# Redesigning a minibinder against a Mop domain-containing protein

The target is a Mop domain-containing protein from Bacteroidota, and the sequence used here may represent a single domain of it. The binding site spans several strands, their neighbouring loops and a short helical segment near the C-terminus.

Target sequence: MNSIQGKISSIETSGSLSLVGIETGAIHLTSIVIDTPDSLPLLKIGNEVQAIFKETEVAIGLEEKQKISLQNQLPGTVKRIEVSELLTKVVIQIETNEISSIITTKALQTLGLVEGMSVTALIKTNEIMISE

Starting binder, 69 residues: GETVREILESYFELVKDSESEEEFERRMDEIVDELVEELKDQVDVSPEMLRVLAENALQEMRIDYLKNQ

In silico complex, binder last:
Amino acid sequence: MNSIQGKISSIETSGSLSLVGIETGAIHLTSIVIDTPDSLPLLKIGNEVQAIFKETEVAIGLEEKQKISLQNQLPGTVKRIEVSELLTKVVIQIETNEISSIITTKALQTLGLVEGMSVTALIKTNEIMISE
Amino acid sequence: GETVREILESYFELVKDSESEEEFERRMDEIVDELVEELKDQVDVSPEMLRVLAENALQEMRIDYLKNQ
């Protein structure tokens, strides 16, 4: 489970759904949750929160920005690669945060990932959870 | 009637005392179809998306619950 601490910078609510922006350093994260500021007081601009997401839901791209629907695009550097036969864990440094991505070993090979390489972590808005 | 948050909280009560992440996920899987059925008329999203968001909400509640132990 990955975690990045930041501050809520925006909240857009429609019905029971909220689109929540979270900022830390140069990082901007977007999460869609089934809560509103009225139902969950944590959802307040300026509140410190943890953005939490699974290692299996992190994709890796080689370009700084992708023209795809994945709103969370976090530039970083490959810090460590833990290879097994079918699956590979890639640890990415994003400013002061470390996150992990689990991809297939074939995807590692196709992308040519090596330590020190610049990459972008890609996460869907519905895969970001918010916690205190 | 019950709000979306109140419904989510009532279902969390059914799984909050799980001893491990694996047990929590297993027990969550046992209740999630019923949770989605109860929420479907209050949230205008597909059942597949509603399941994802509801599971995320229960997981968020578990994370907060464990921090306060």

All structures and binding outcomes described here come from computation, and none has been measured.

The starting binder meets the target through helix 1, helix 3 and the loop preceding helix 3. Each design is made from the best one so far, called the incumbent, and is compared with it. Changes always refer to the binder, and target residues are labelled as such.

## p.Val4Lys + p.Arg5Met

With lysine at position 4 and methionine at 5, predicted binding is greatly reduced. In helix 1 of the incumbent, Val4 rests against target Ser16 and Ile34, while Arg5 forms a salt bridge with target Asp35 and touches Ser39. The variant cannot be placed reliably. Losing both a hydrophobic contact and a charge pair is a plausible cause, although their shares cannot be separated.

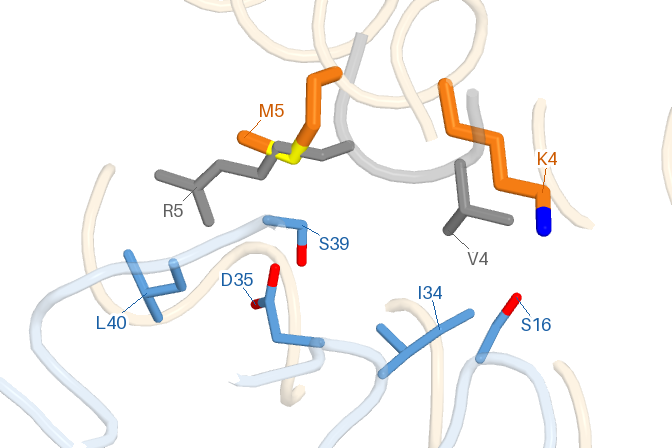
p.Val4Lys + p.Arg5Met, laid onto the incumbent's pose near target Ser16, Ile34 and Asp35, with old side chains gray, new ones orange and target residues blue. In every panel, a dashed line is a polar contact in that particular model; the description keeps to bonds found in a majority of the models.

## p.Arg5Phe + p.Glu60Asp

The design carrying Phe5 and Asp60 comes out far behind in the prediction and has no dependable pose. Phenylalanine cannot reproduce the salt bridge to target Asp35. In helix 3, Glu60 lies against target Met129 and Ile130 and hydrogen-bonds to the latter's backbone. The shorter aspartate may lose that reach while keeping a negative charge near target Asp35.

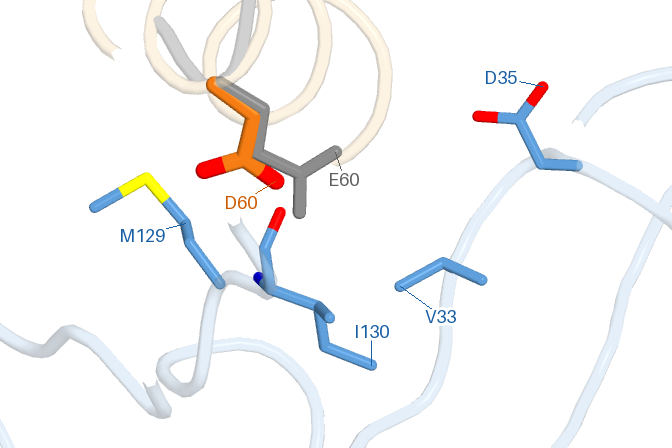
p.Glu60Asp, overlaid on the incumbent's pose beside target Asp35, Met129 and Ile130.

## p.Val45Ile + p.Asp64Leu

Introducing Ile45 and Leu64 leaves predicted binding essentially unchanged, so the incumbent stays. In the loop, Ile45 packs against target Leu17, which valine only grazes. In helix 3, Leu64 gives up a hydrogen bond to target Ser131 but replaces a like-charge approach to target Glu132 with packing. Binder Val43 loses its contacts, and Lys67 its bond to target Ser131. Gains and losses may cancel.

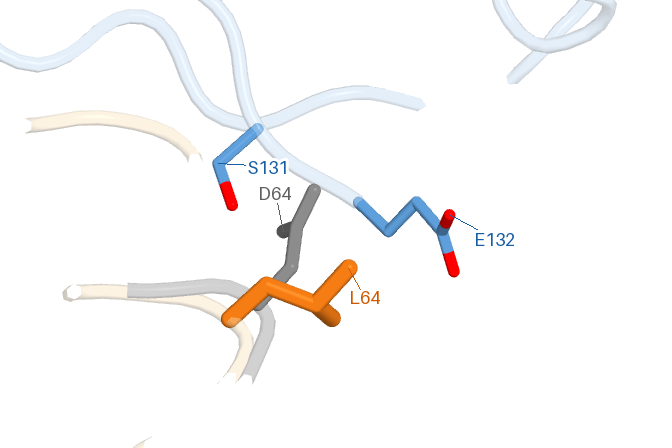
p.Asp64Leu beside target Ser131 and Glu132.

## p.Leu50Gln + p.Lys67Met

The Gln50 and Met67 variant is expected to be a much weaker binder. In helix 3, Leu50 only brushes target Ile34, whereas Lys67 hydrogen-bonds to target Ser131 and the backbone of Glu132. Methionine cannot donate those bonds, and glutamine might disturb the binder's own packing. With no reliable pose, both explanations remain tentative.

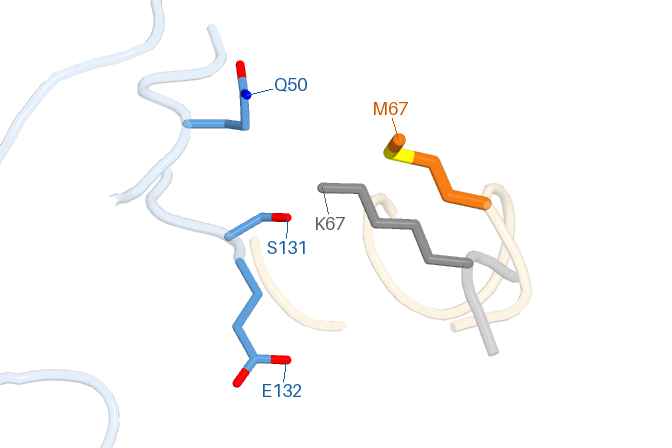
p.Lys67Met, laid onto the incumbent's pose near target Gln50, Ser131 and Glu132.

## p.Leu53Arg + p.Asn56Ile

Placing arginine at 53 and isoleucine at 56 is predicted to impair binding severely. Midway along helix 3, Leu53 covers target Ile32 and Ile34, and Asn56 hydrogen-bonds to the backbone of target Asn126 while touching Met129. No convincing complex emerges, perhaps because the pair puts a charge on a hydrophobic patch and removes a polar anchor.

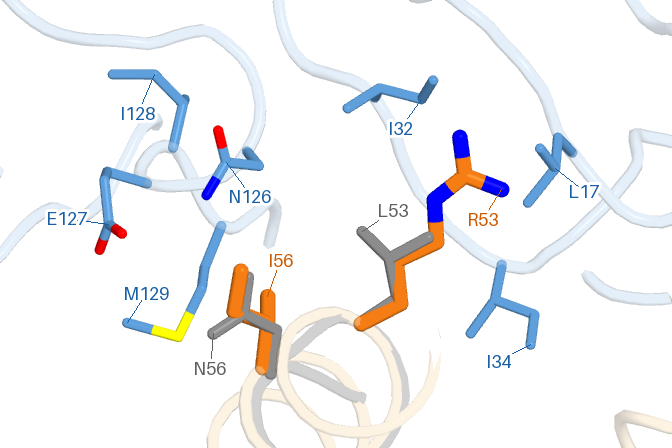
p.Leu53Arg + p.Asn56Ile, overlaid on the incumbent's pose with target Ile32, Ile34, Asn126 and Met129.

## p.Ser46Asp + p.Ala57Ser

With Asp46 and Ser57, the design scores about level with the incumbent in the prediction and is not kept. Loop position 46 has no steady target contact with either side chain. In helix 3, Ala57 skims target Ile34, and serine adds only a glancing approach to target Asp35. Nearby, binder Val45 replaces Val43 against target Leu17, and Val4 leaves target Ser16, apparently with little net effect.

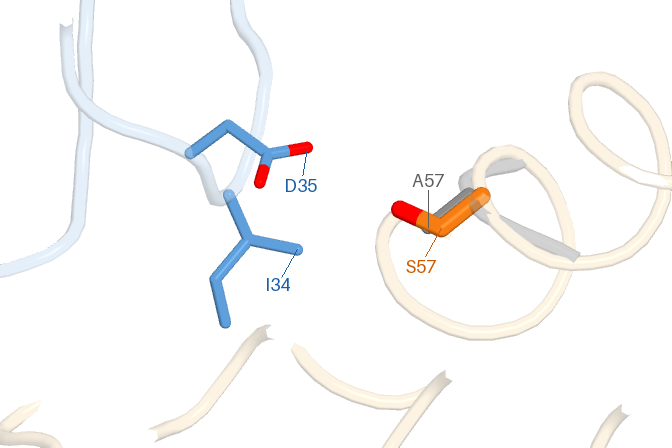
p.Ala57Ser near target Ile34 and Asp35.

## p.Leu53Ile + p.Asp64Lys

Predicted binding is sharply reduced with Ile53 and Lys64, and the variant's placement is uncertain. Isoleucine is as hydrophobic as leucine but branches closer to the backbone, so it may fit target Ile32 and Ile34 less well. Lysine replaces the aspartate bonded to target Ser131, and any attraction to target Glu132 fails to rescue the pair. Neither change can be blamed alone.

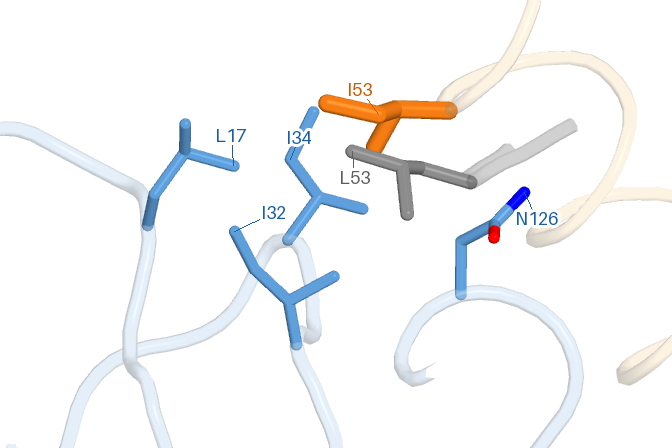
p.Leu53Ile among target Leu17, Ile32, Ile34 and Asn126.

## p.Ile63His + p.Asp64Met

The combination of His63 and Met64 comes out behind in the prediction, without a trustworthy pose. Late in helix 3, Ile63 packs against target Ile52, a contact that the more polar histidine ring may reproduce poorly. Methionine gives up the hydrogen bond from Asp64 to target Ser131. The earlier tolerance of Leu64 points toward position 63 as the cause but does not prove it.

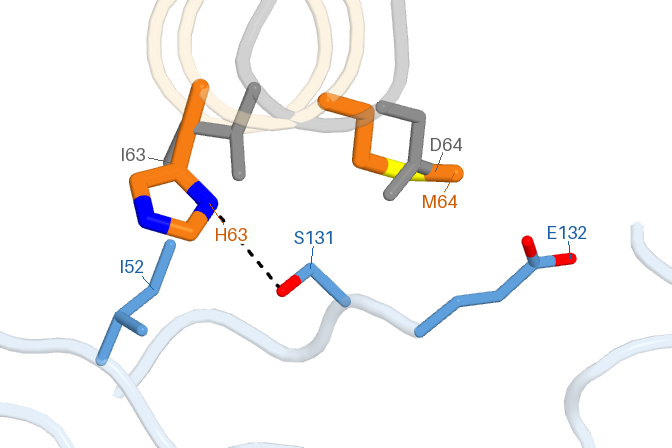
p.Ile63His + p.Asp64Met with target Ile52, Ser131 and Glu132.

## p.Leu8Met + p.Val52Asn

With Met8 and Asn52, predicted binding is improved, and this design becomes the incumbent. In helix 1, Leu8 scarcely reaches target Ile34, but the longer, flexible methionine packs against it. In helix 3, Asn52 keeps valine's contact with target Asn126 and adds hydrogen bonds to target Asn126 and Glu127. Each side chain suits the polarity of its partners, so either or both may contribute.

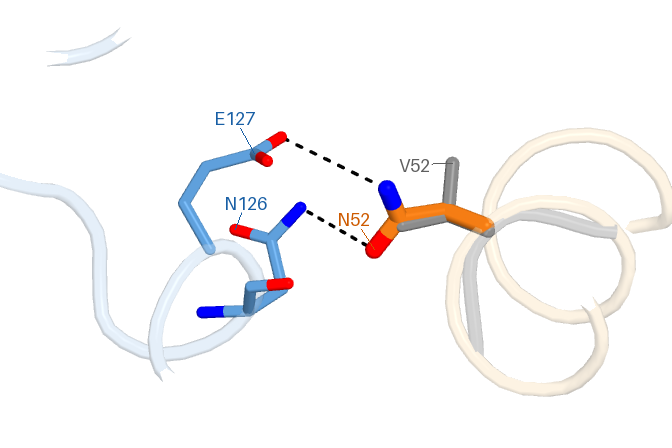
p.Val52Asn beside target Asn126 and Glu127.

## p.Glu60Met + p.Ile63Arg

The Met60 and Arg63 variant is expected to be a stronger binder, and both changes are carried forward. Met60 surrenders glutamate's hydrogen bond to the target backbone, but removes a negative charge near target Asp35 and spreads across target Ile52, Met129, Ile130 and Ser131. Arg63 still packs against target Ile52 and gains hydrogen bonds to target Gln50 and Ser131.

The pair seems to match a hydrophobic surface with a polar rim. Arginine can serve both, because its charged tip sits on a long aliphatic stem.

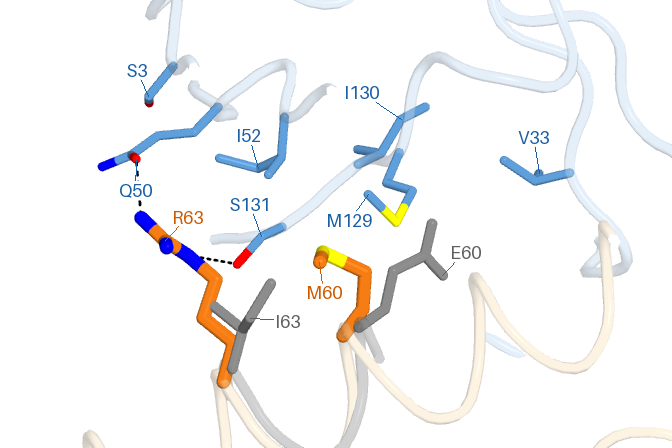
p.Glu60Met + p.Ile63Arg with target Gln50, Ile52, Met129, Ile130 and Ser131.

## p.Glu55Arg + p.Ala57Ser

Arginine at 55 and serine at 57 leave predicted binding about the same, and neither is retained. Glu55 in helix 3 has no steady target partner, while Arg55 comes near the like charge of target Lys54. Ser57 again makes only marginal contact. Binder Asp64 gains packing and a hydrogen bond to the backbone of target Glu132, which may offset any repulsion.

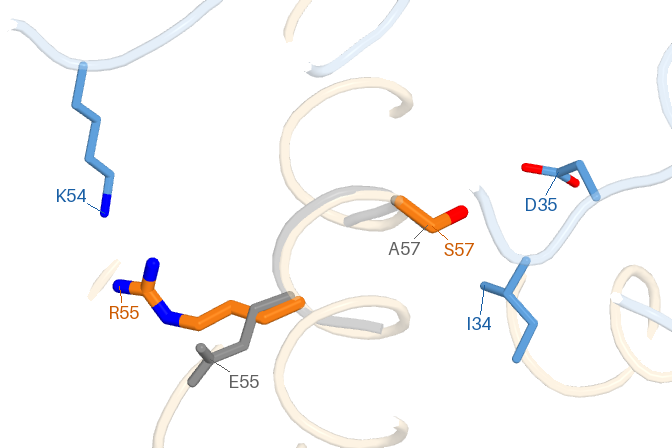
p.Glu55Arg + p.Ala57Ser near target Ile34, Asp35 and Lys54.

## p.Asn56Ser + p.Arg63Asn

Shortening these side chains to Ser56 and Asn63 puts the design far behind in the prediction. No pose is secure enough to supply new contacts. Both replacements are polar, but hydrogen bonding also requires reach. Serine may fall short of the backbone of target Asn126, and asparagine is unlikely to span target Gln50, Ile52 and Ser131 as arginine does.

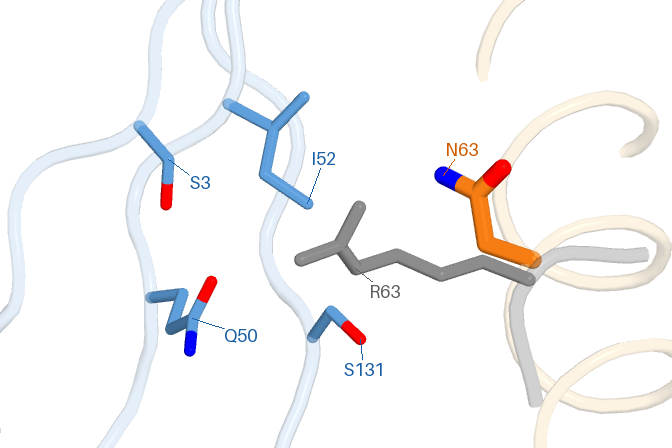
p.Arg63Asn near target Gln50, Ile52 and Ser131.

## p.Leu53Phe + p.Arg63Gly

Together, Phe53 and Gly63 are predicted to impair binding greatly. Phe53 keeps leucine's contacts with target Ile32, Ile34 and Asn126 and adds Leu17, but Gly63 loses all of arginine's interactions and may destabilize the helix. The pose shifts: helix 1 and the loop gain contacts, while binder Met49 leaves target Asn126 and Met60 leaves target Ile130. New contacts need not compensate for those they displace.

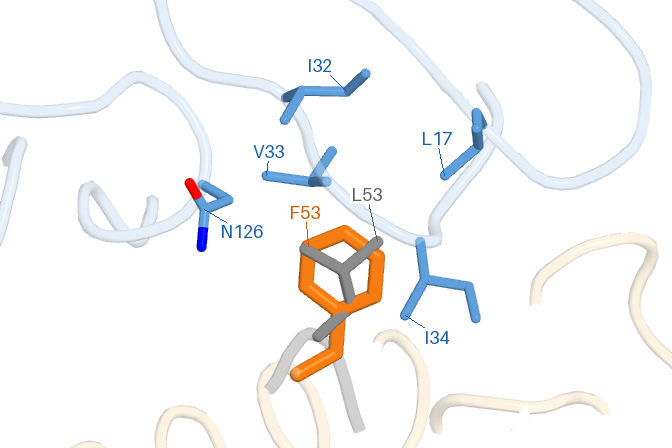
p.Leu53Phe among target Leu17, Ile32, Ile34 and Asn126.

## p.Gln42Glu + p.Met60Tyr

The design with Glu42 and Tyr60 scores far below the incumbent in predicted binding and lacks a well-defined pose. Gln42 in helix 2 only grazes target Ser16, whereas Met60 fits against target Ile52 and the C-terminal strand. A rigid, bulky tyrosine may crowd that surface, although a cost from the added charge at 42 cannot be excluded.

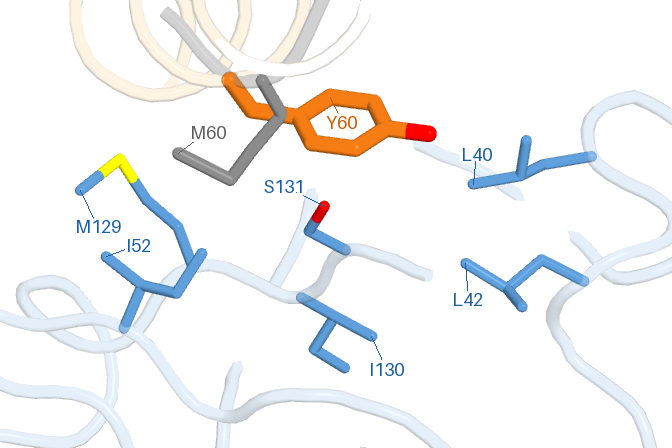
p.Met60Tyr with target Ile52, Met129, Ile130 and Ser131.

## p.Ser46Asp + p.Ala54Val

The Asp46 and Val54 variant comes out ahead in the prediction and becomes the incumbent. Position 46 still has no steady target contact, and Val54 in helix 3, like alanine, only brushes target Ile34. Binder Val45 gains packing against target Leu17, while Val43 loses target Ile34. These contacts do not explain the gain. Asp46 appeared earlier in a neutral pair, which hints at a role for Val54 without isolating it.

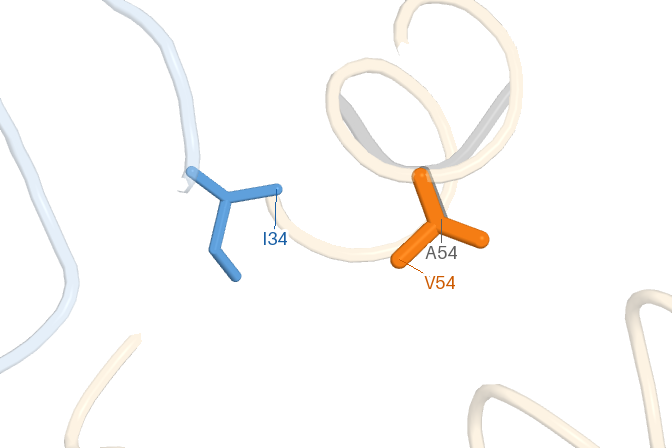
p.Ala54Val beside target Ile34.

## p.Val4Lys + p.Asn52Glu

Predicted binding is reduced with Lys4 and Glu52. Lys4 touches target Ser16 instead of packing against target Ile34 as valine does. Glu52 preserves a hydrogen bond to target Asn126 but brings a negative charge close to target Glu127. Lost hydrophobic packing and added repulsion probably outweigh new contacts between binder Asp64 and target Glu132.

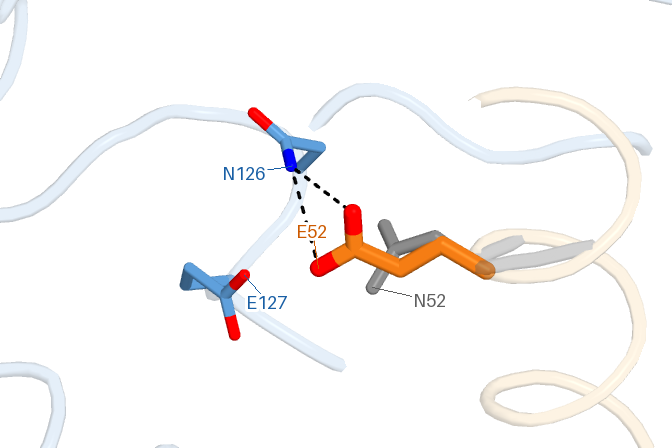
p.Asn52Glu beside target Asn126 and Glu127.

## p.Arg5Gln + p.Asn56Ser

With Gln5 and Ser56, the design is expected to be a much weaker binder. Gln5 still touches target Ser39 but loses the salt bridge to target Asp35 and the packing against Leu40. Ser56 stays against target Met129 without bonding to the backbone of target Asn126. Binder Met8 and Met60 also lose contacts, although Val43 regains some. Loss of the specific polar interactions is the likeliest explanation.

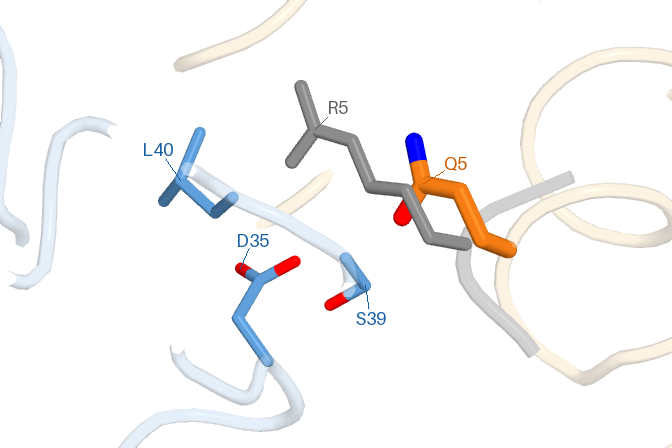
p.Arg5Gln near target Asp35, Ser39 and Leu40.

## p.Leu8Met + p.Ser46Asp + p.Val52Asn + p.Ala54Val + p.Glu60Met + p.Ile63Arg

These retained changes make up the best design overall. Its predicted binding is greatly improved over the start, and its interface is modelled with confidence.

Final sequence: GETVREIMESYFELVKDSESEEEFERRMDEIVDELVEELKDQVDVDPEMLRNLVENALQMMRRDYLKNQ

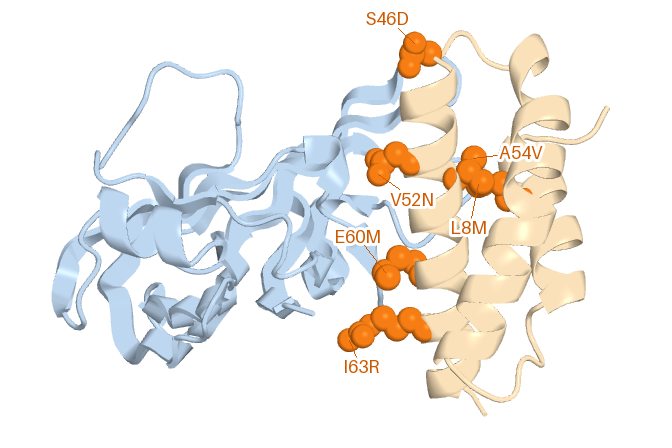
The final complex, with the target pale blue, the binder pale orange and side chains that differ from the start as orange spheres.

## What this target wants from a binder

The predictions favor hydrophobic packing on two target surfaces. Around target Leu17, Ile32 and Ile34, the binder supplies Val4, Met8, Val45 and Leu53. Across target Ile52, Met129 and Ile130, it supplies a flexible, uncharged methionine at 60.

Around these surfaces, the predictions favor polar side chains of suitable length. Binder Arg5 pairs with target Asp35, and the neutral amides of Asn52 and Asn56 bond to target Asn126. Arg63 bridges target Gln50 and Ser131, while Lys67 reaches the backbone of target Glu132. Binder positions 45, 46, 55, 57 and 64 appear to tolerate at least some variation.

The computed results argue against losing the positive charge at 5 or 67, adding lysine at 4 or an acid at 52, shortening 56 or 63, replacing Leu53, and placing an acid or tyrosine at 60. Because every design changes two residues together, each of these single-position preferences remains an inference.